# Minibinder mutations against a Holdemania DUF1805 protein

The target is a DUF1805 domain-containing protein from Holdemania. Its site combines an N-terminal strand, a largely hydrophobic sheet face, and neighbouring loops and helices. The 88-residue binder starts with one strand paired to the target's and two helices against the adjoining surface.

Target sequence: MIELKTLEIETFRFIDITLFLPRWTCRMIVSTKAALVDESWDLGVLETKQIAAFQVLKPGKDGLLNGKITAMTSTAARLGIYIGMSGKEALLKVMHEKTETG

Starting binder: SIRVLRTVRIPASEISPLELALLAFELLFETQDPARRRAAARGKAEFRRELEELARREEARTGRPIEEQKDAKTMMLFFLKFAEFRID

Predicted structure:
């Protein structure tokens, strides 16, 4: 079973994706700028693609948004994401980032 | 506050990795604004071409139609392409 949810947080839209696989569950929340992922995802691959990505281990019933980030890509770190932020805080911080300095 | 605007549930056997990534794109960029709708349509066409290219590469690598490659790594590969994509 695959579940897609469209989430709105403040004014921003995200896709919450859950893959219910025979032996585990994969979960990701994605926007146009960032990806919040569970332990199923290889951050090394995301790093090579220069994606702002951050990982919450074993989100369980509390979900990715309430979990605490334990690892991230260097792109995410440059945007001010730090270990211990909640997934929700991290997504919003990236979405608030301006694409030009002016 | 968090609002859930839409929920879609699909048996994994009924959707390919390409179709799933395209559906996620459609849901993320869904809008009533005519200008944004036109931009989304252009973005969708471009994204579909990128997904088809990725599908051809995976089919060449595995020797199997993409519709049969429903493992976690293949699904994640197609979602990585979605995460890279943006609309002007």
């Amino acid at each position: 079973m695959i579940e897609l949810k469209t989430l709105e947080i403040e004014t921003f839209r995200f896709i919450d994706i859950t893959l219910f696989l025979p032996r585990w569950t994969c979960r990701m929340i994605v926007s146009t700028k960032a990806a919040l992922v569970d332990e199923s995802w290889d951050l090394g691959v995301l790093e090579t693609k220069q994606i702002a990505a951050f990982q919450v281990l074993k989100p369980g019933k509390d979900g990715l948004l309430n979990g605490k980030i334990t690892a991230m890509t260097s792109t995410a770190a440059r945007l001010g994401i730090y270990i211990g932020m909640s997934g929700k805080e991290a997504l919003l911080k990236v979405m608030h980032e301006k694409t030009e300095t002016g | 506050s968090i609002r859930v605007l839409r929920t879609v549930r699909i048996p994994a056997s009924e959707i390919s990795p390409l179709e799933l990534a395209l559906l996620a794109f459609e849901l993320l960029f869904e809008t009533q604004d005519p200008a944004r709708r036109r931009a989304a349509a252009r973005g969708k066409a471009e994204f579909r071409r990128e997904l088809e290219e990725l599908a051809r590469r995976e089919e060449a690598r595995t020797g199997r139609p993409i519709e049969e490659q429903k493992d976690a790594k293949t699904m994640m590969l197609f979602f990585l392409k979605f995460a890279e994509f943006r609309i002007d």

All structures and outcomes here come from computation, not experiment. Each round is built on and compared with the current lead, initially the starting binder, and only mutations that improve on it are carried forward. Mutations always refer to the binder.

## Round 1: p.Leu5Tyr and p.Val8Leu

Q: What follows from enlarging two strand residues?

A: The pair is predicted to be tolerated. Both positions keep their backbone hydrogen bonds, to target Thr6 and Leu4 respectively. Binder Tyr5 adds a hydrogen bond to target Arg13, without net benefit.

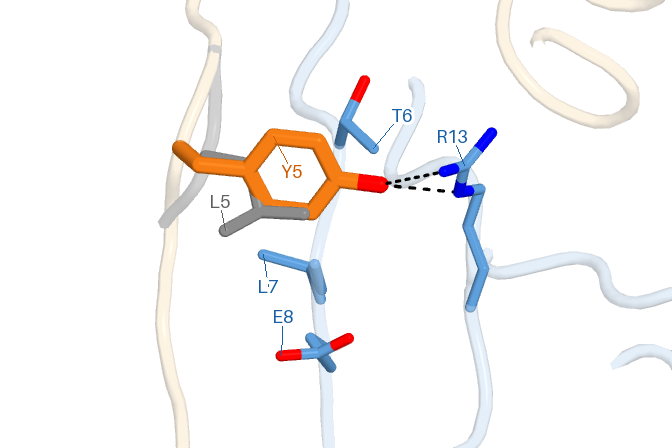
Mutation p.Leu5Tyr (old side chain gray, new orange) is shown with target Thr6, Leu7, Glu8 and Arg13 (blue). In every panel, a dashed line is a polar contact in that particular model; the text follows the consensus of the predictions, so the two can differ.

## Round 2: p.Leu20Ile and p.Leu27Tyr

Q: How does replacing two first-helix leucines fare?

A: It is predicted to be damaging. Position 20 still touches target Ile2 and Leu4, while position 27 keeps its backbone bond to target Arg13 but loses Leu4. That lost hydrophobic contact may be responsible, although neither mutation is tested alone.

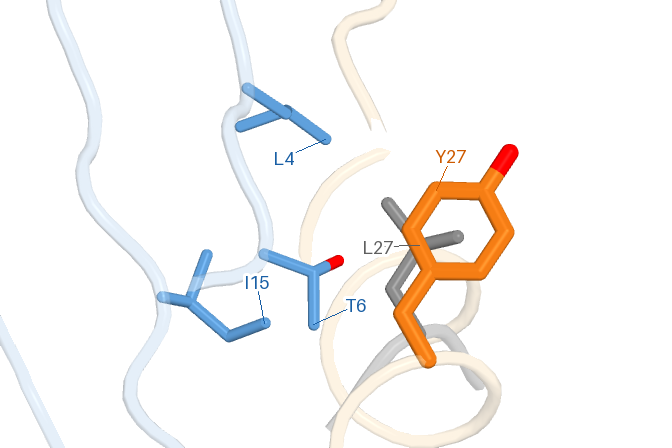
Mutation p.Leu27Tyr appears with target Leu4, Thr6 and Ile15.

## Round 3: p.Arg3Asn

Q: What happens when this strand position loses its charge?

A: The change is predicted to be harmless. The salt bridge to target Glu8 disappears but the backbone pairing survives, suggesting that the charge is dispensable.

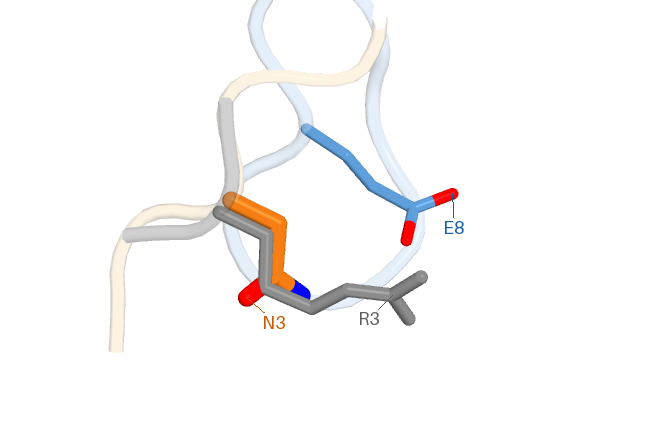
Mutation p.Arg3Asn is drawn beside target Glu8.

## Round 4: p.Ala12Tyr

Q: What does tyrosine do in the loop after the strand?

A: It is predicted to be advantageous and joins the current lead. Alanine touches only target Ile2, whereas tyrosine also meets Met1 and hydrogen-bonds to the backbone of Phe20. Binder Leu20, Ala72 and Met75 gain contacts too. The long ring with its polar tip plausibly anchors this end of the strand.

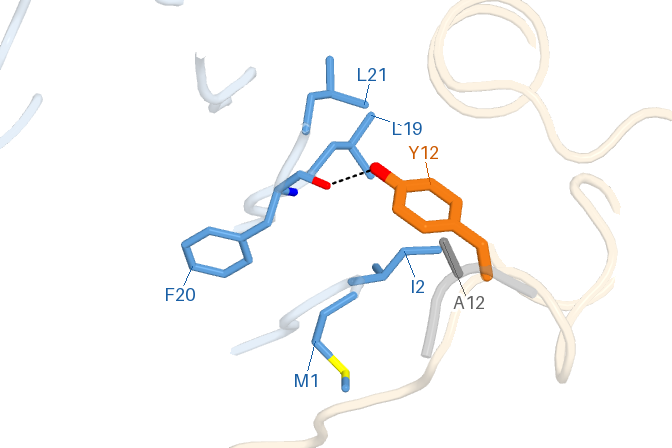
Target Met1, Ile2 and Phe20 accompany p.Ala12Tyr.

## Round 5: p.Phe82Tyr

Q: How does this third-helix ring respond to an added hydroxyl?

A: The addition is predicted to be harmful. Contact with target Val30 persists, but binder Met76 loses target Leu19, and binder Phe79 loses target Ile15. A hydroxyl may be costly to bury on this nonpolar patch.

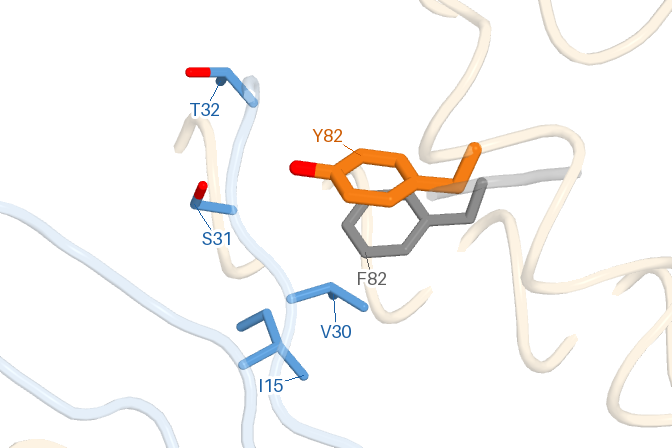
Mutation p.Phe82Tyr is shown with target Ile15, Val30, Ser31 and Thr32.

## Round 6: p.Leu28Lys

Q: What comes of placing a charge in the first helix?

A: Lysine is predicted to be tolerated. It gives up leucine's contacts with target Arg13 and Phe14, keeps Ile15 and Ser31, and hydrogen-bonds to the Ser31 backbone. The polar gain may offset the lost packing.

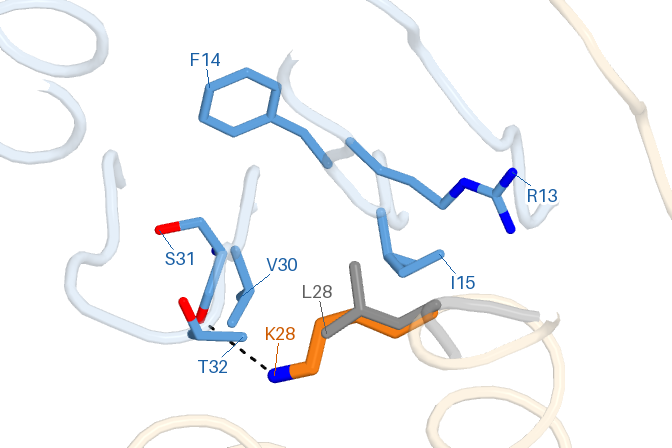
Mutation p.Leu28Lys appears with target Arg13, Phe14, Ile15 and Ser31.

## Round 7: p.Phe79Trp

Q: Does a larger ring facing the sheet make a difference?

A: The swap is predicted to be harmless, with no advantage. Tryptophan retains target Ile15, Ile17, Met28, Val30 and Trp41 and reaches Leu4, while binder Met76 loses target Leu19. Extra bulk seems merely to redistribute the packing.

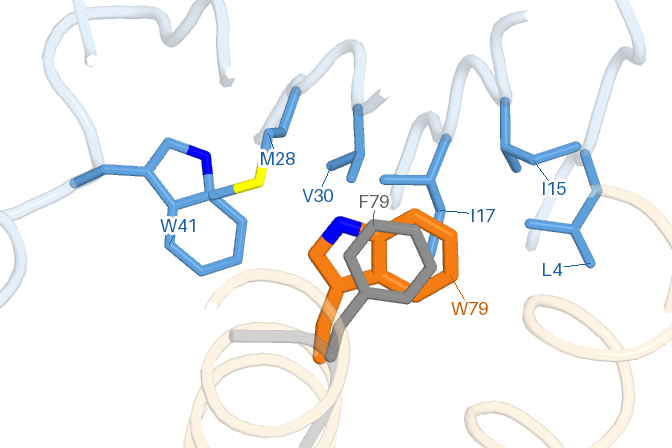
Mutation p.Phe79Trp is drawn with target Leu4, Ile15, Ile17, Met28, Val30 and Trp41.

## Round 8: p.Asp88Asn

Q: What if the last side chain becomes neutral?

A: This is predicted to be helpful, and the current lead adopts it. Aspartate has no stable target contact, and asparagine only grazes target Lys49, so the contacts do not explain the gain.

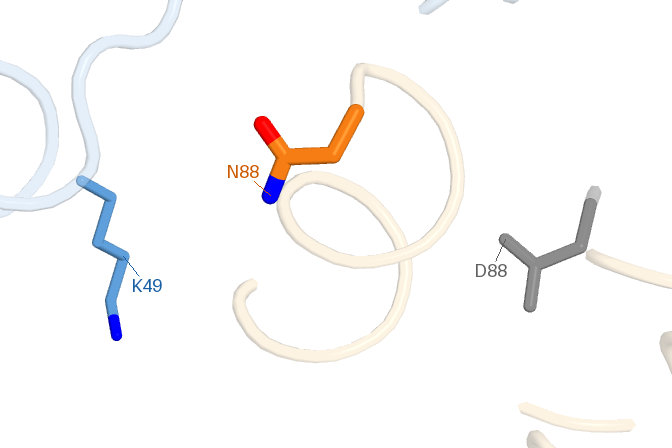
Mutation p.Asp88Asn is shown with target Lys49, the old binder overlaid on the new pose.

## Round 9: p.Arg86Lys

Q: Does it matter which basic residue occupies this loop position?

A: The exchange is predicted to be tolerated. Arginine touches target Thr32 and hydrogen-bonds to its backbone, while lysine makes no lasting contact. Those interactions apparently contribute little.

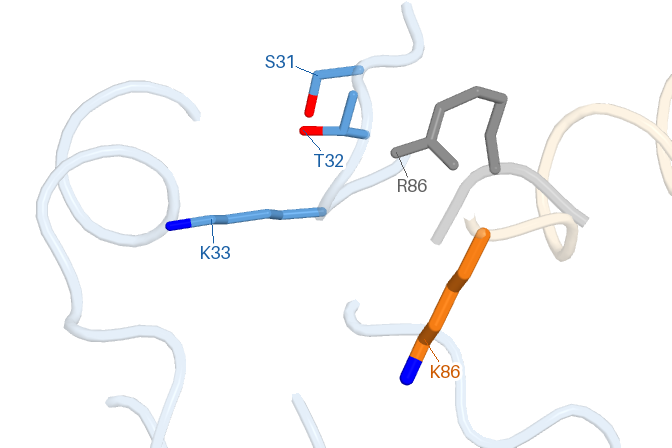
Target Ser31, Thr32 and Lys33 accompany p.Arg86Lys.

## Round 10: p.Arg9His and p.Ile87Thr

Q: How do smaller residues in the strand and tail fare?

A: Together they are predicted to be harmless. At position 9, a hydrogen bond replaces the salt bridge to target Glu3. Position 87 keeps target Lys33 and Ala34 but loses Val30 and Ile51, at no evident net cost.

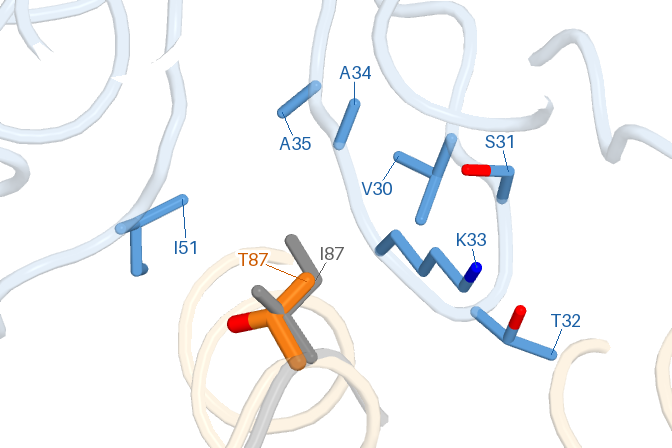
Mutation p.Ile87Thr appears with target Val30, Lys33, Ala34 and Ile51.

## Round 11: p.Phe79Leu and p.Ala83Met

Q: What results from shifting bulk one turn along the third helix?

A: The combination is predicted to be advantageous, and both mutations enter the current lead. Leucine keeps target Ile17 and Met28 and adds Leu19, giving up Ile15, Val30 and Trp41. Where alanine only skims the surface, methionine lies against target Met28, Val30, Ala35, Trp41 and Leu46.

The flexible methionine may fill hydrophobic space while leucine makes room, but neither can be credited alone. Elsewhere, binder Glu30 trades its backbone bond to target Arg13 for a salt bridge.

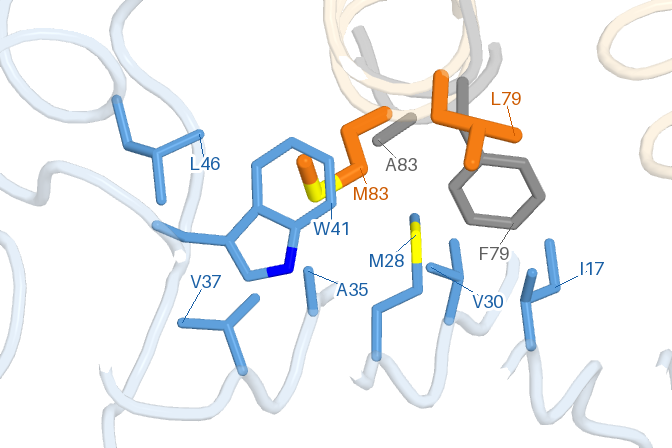
Mutations p.Phe79Leu and p.Ala83Met are shown with target Ile17, Met28, Val30, Ala35, Trp41 and Leu46.

## Round 12: p.Ser1Thr

Q: What does an extra methyl group do at the N-terminus?

A: It is predicted to be tolerated. Both residues only brush target Glu8, Ile9 and Glu10, and serine's faint contact with Lys88 goes. The position appears peripheral.

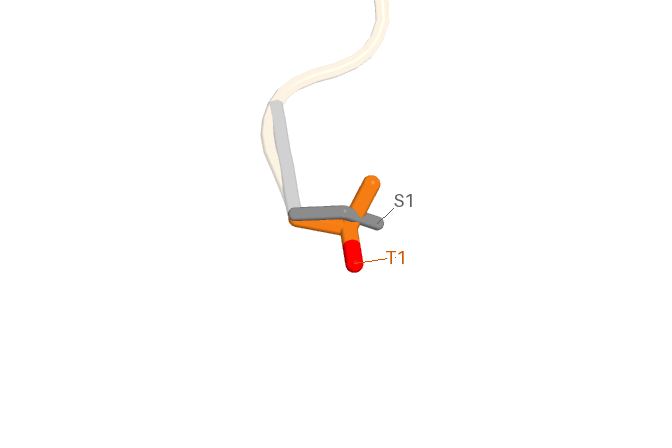
Mutation p.Ser1Thr is shown with no target residue near enough to draw.

## Round 13: p.Arg86Gln

Q: How does a neutral amide behave at this tail position?

A: Glutamine is predicted to be harmless. In the current lead, arginine just skims target Thr32, Lys33 and Ile51, whereas glutamine hydrogen-bonds to the Ser31 backbone. As with lysine, little seems to depend on this side chain.

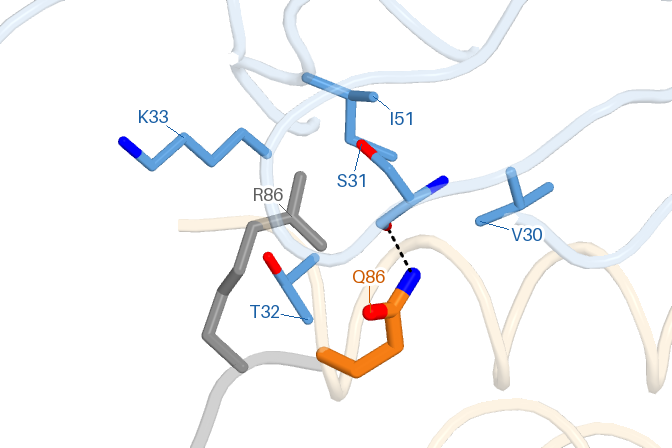
Mutation p.Arg86Gln is drawn with target Ser31, Thr32, Lys33 and Ile51.

## Round 14: p.Phe82Asn

Q: What happens when a small amide replaces this ring?

A: The replacement is predicted to be damaging. Phenylalanine rests on target Ile15 and Val30, but asparagine finds no stable partner, and binder Leu79, Leu80 and Met83 also shed contacts. Taken with the tyrosine result, this suggests that the patch prefers a large, wholly nonpolar group.

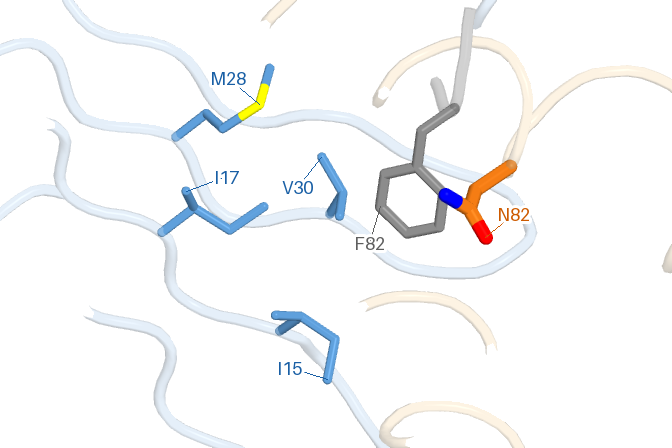
Target Ile15, Ile17, Met28 and Val30 accompany p.Phe82Asn.

## Round 15: p.Ile10Val and p.Leu80Tyr

Q: What is the effect of trimming a strand residue while enlarging a helix residue?

A: This pair is predicted to be tolerated. Position 10 keeps its backbone bond to target Ile2. Position 80 retains target Val45, exchanges Lys49 for Trp41 and Leu46, and hydrogen-bonds to the Asp42 backbone. The added contacts bring no clear benefit.

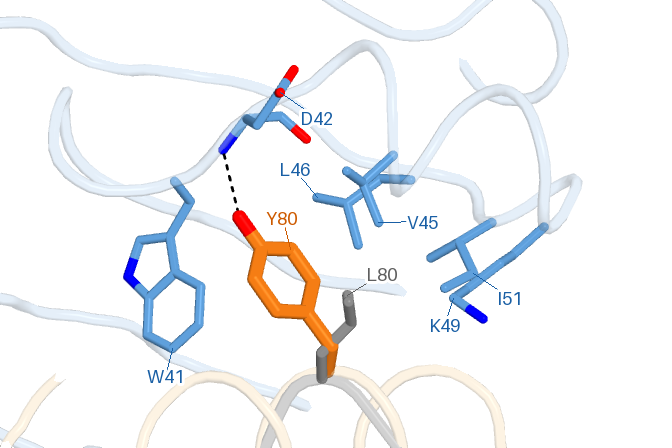
Mutation p.Leu80Tyr appears with target Trp41, Asp42, Val45, Leu46 and Lys49.

## Round 16: p.Arg3Gly

Q: What if this strand side chain is removed entirely?

A: Removal is predicted to be harmless. Packing and the salt bridge with target Glu8 vanish, as does binder Val4's contact with target Leu7. Backbone pairing remains and, as with asparagine, seems sufficient.

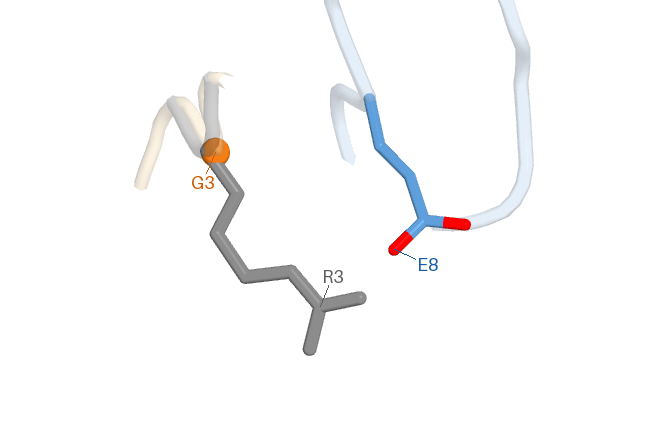
Mutation p.Arg3Gly is shown beside target Glu8.

## Round 17: p.Ala72Pro

Q: How does proline fare in the third helix?

A: It is predicted to be tolerated. Proline often disrupts helices, but here it touches target Leu21 just as alanine does.

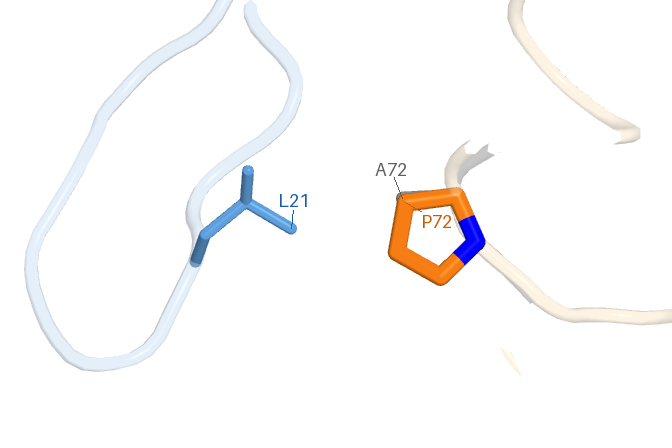
Mutation p.Ala72Pro is drawn with target Leu21.

## The final design

The best design is the lead from round 11, carrying p.Ala12Tyr, p.Phe79Leu, p.Ala83Met and p.Asp88Asn. It is predicted to be far better than the starting binder, and its interface is modelled with confidence.

Final binder: SIRVLRTVRIPYSEISPLELALLAFELLFETQDPARRRAAARGKAEFRRELEELARREEARTGRPIEEQKDAKTMMLFLLKFMEFRIN

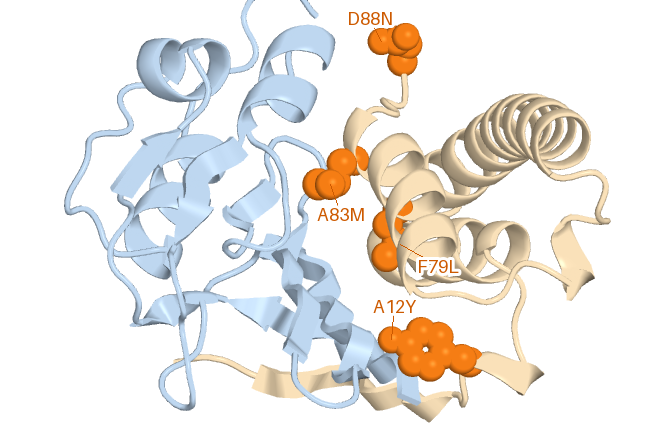
The final complex shows the target in pale blue and the binder in pale orange, with side chains that differ from the start as orange spheres.

## What this target wants from a binder

The predictions favor a strand whose positions 3, 5, 6, 8 and 10 pair with the target backbone from Ile2 to Glu8. Salt bridges along it appear optional. Just beyond, they favor tyrosine at position 12, reaching target Met1, Ile2 and Phe20.

Across the sheet, the models prefer hydrophobic side chains: binder Leu20 and Leu27 over target Leu4, binder Phe82 over target Ile15 and Val30, and binder Leu79 with Met83 around target Met28. Asparagine is favored over aspartate at position 88, for unclear reasons.

The predictions argue against polar groups at position 82 and against combining p.Leu20Ile with p.Leu27Tyr. An extra hydrogen bond or a larger ring does not by itself ensure a predicted gain.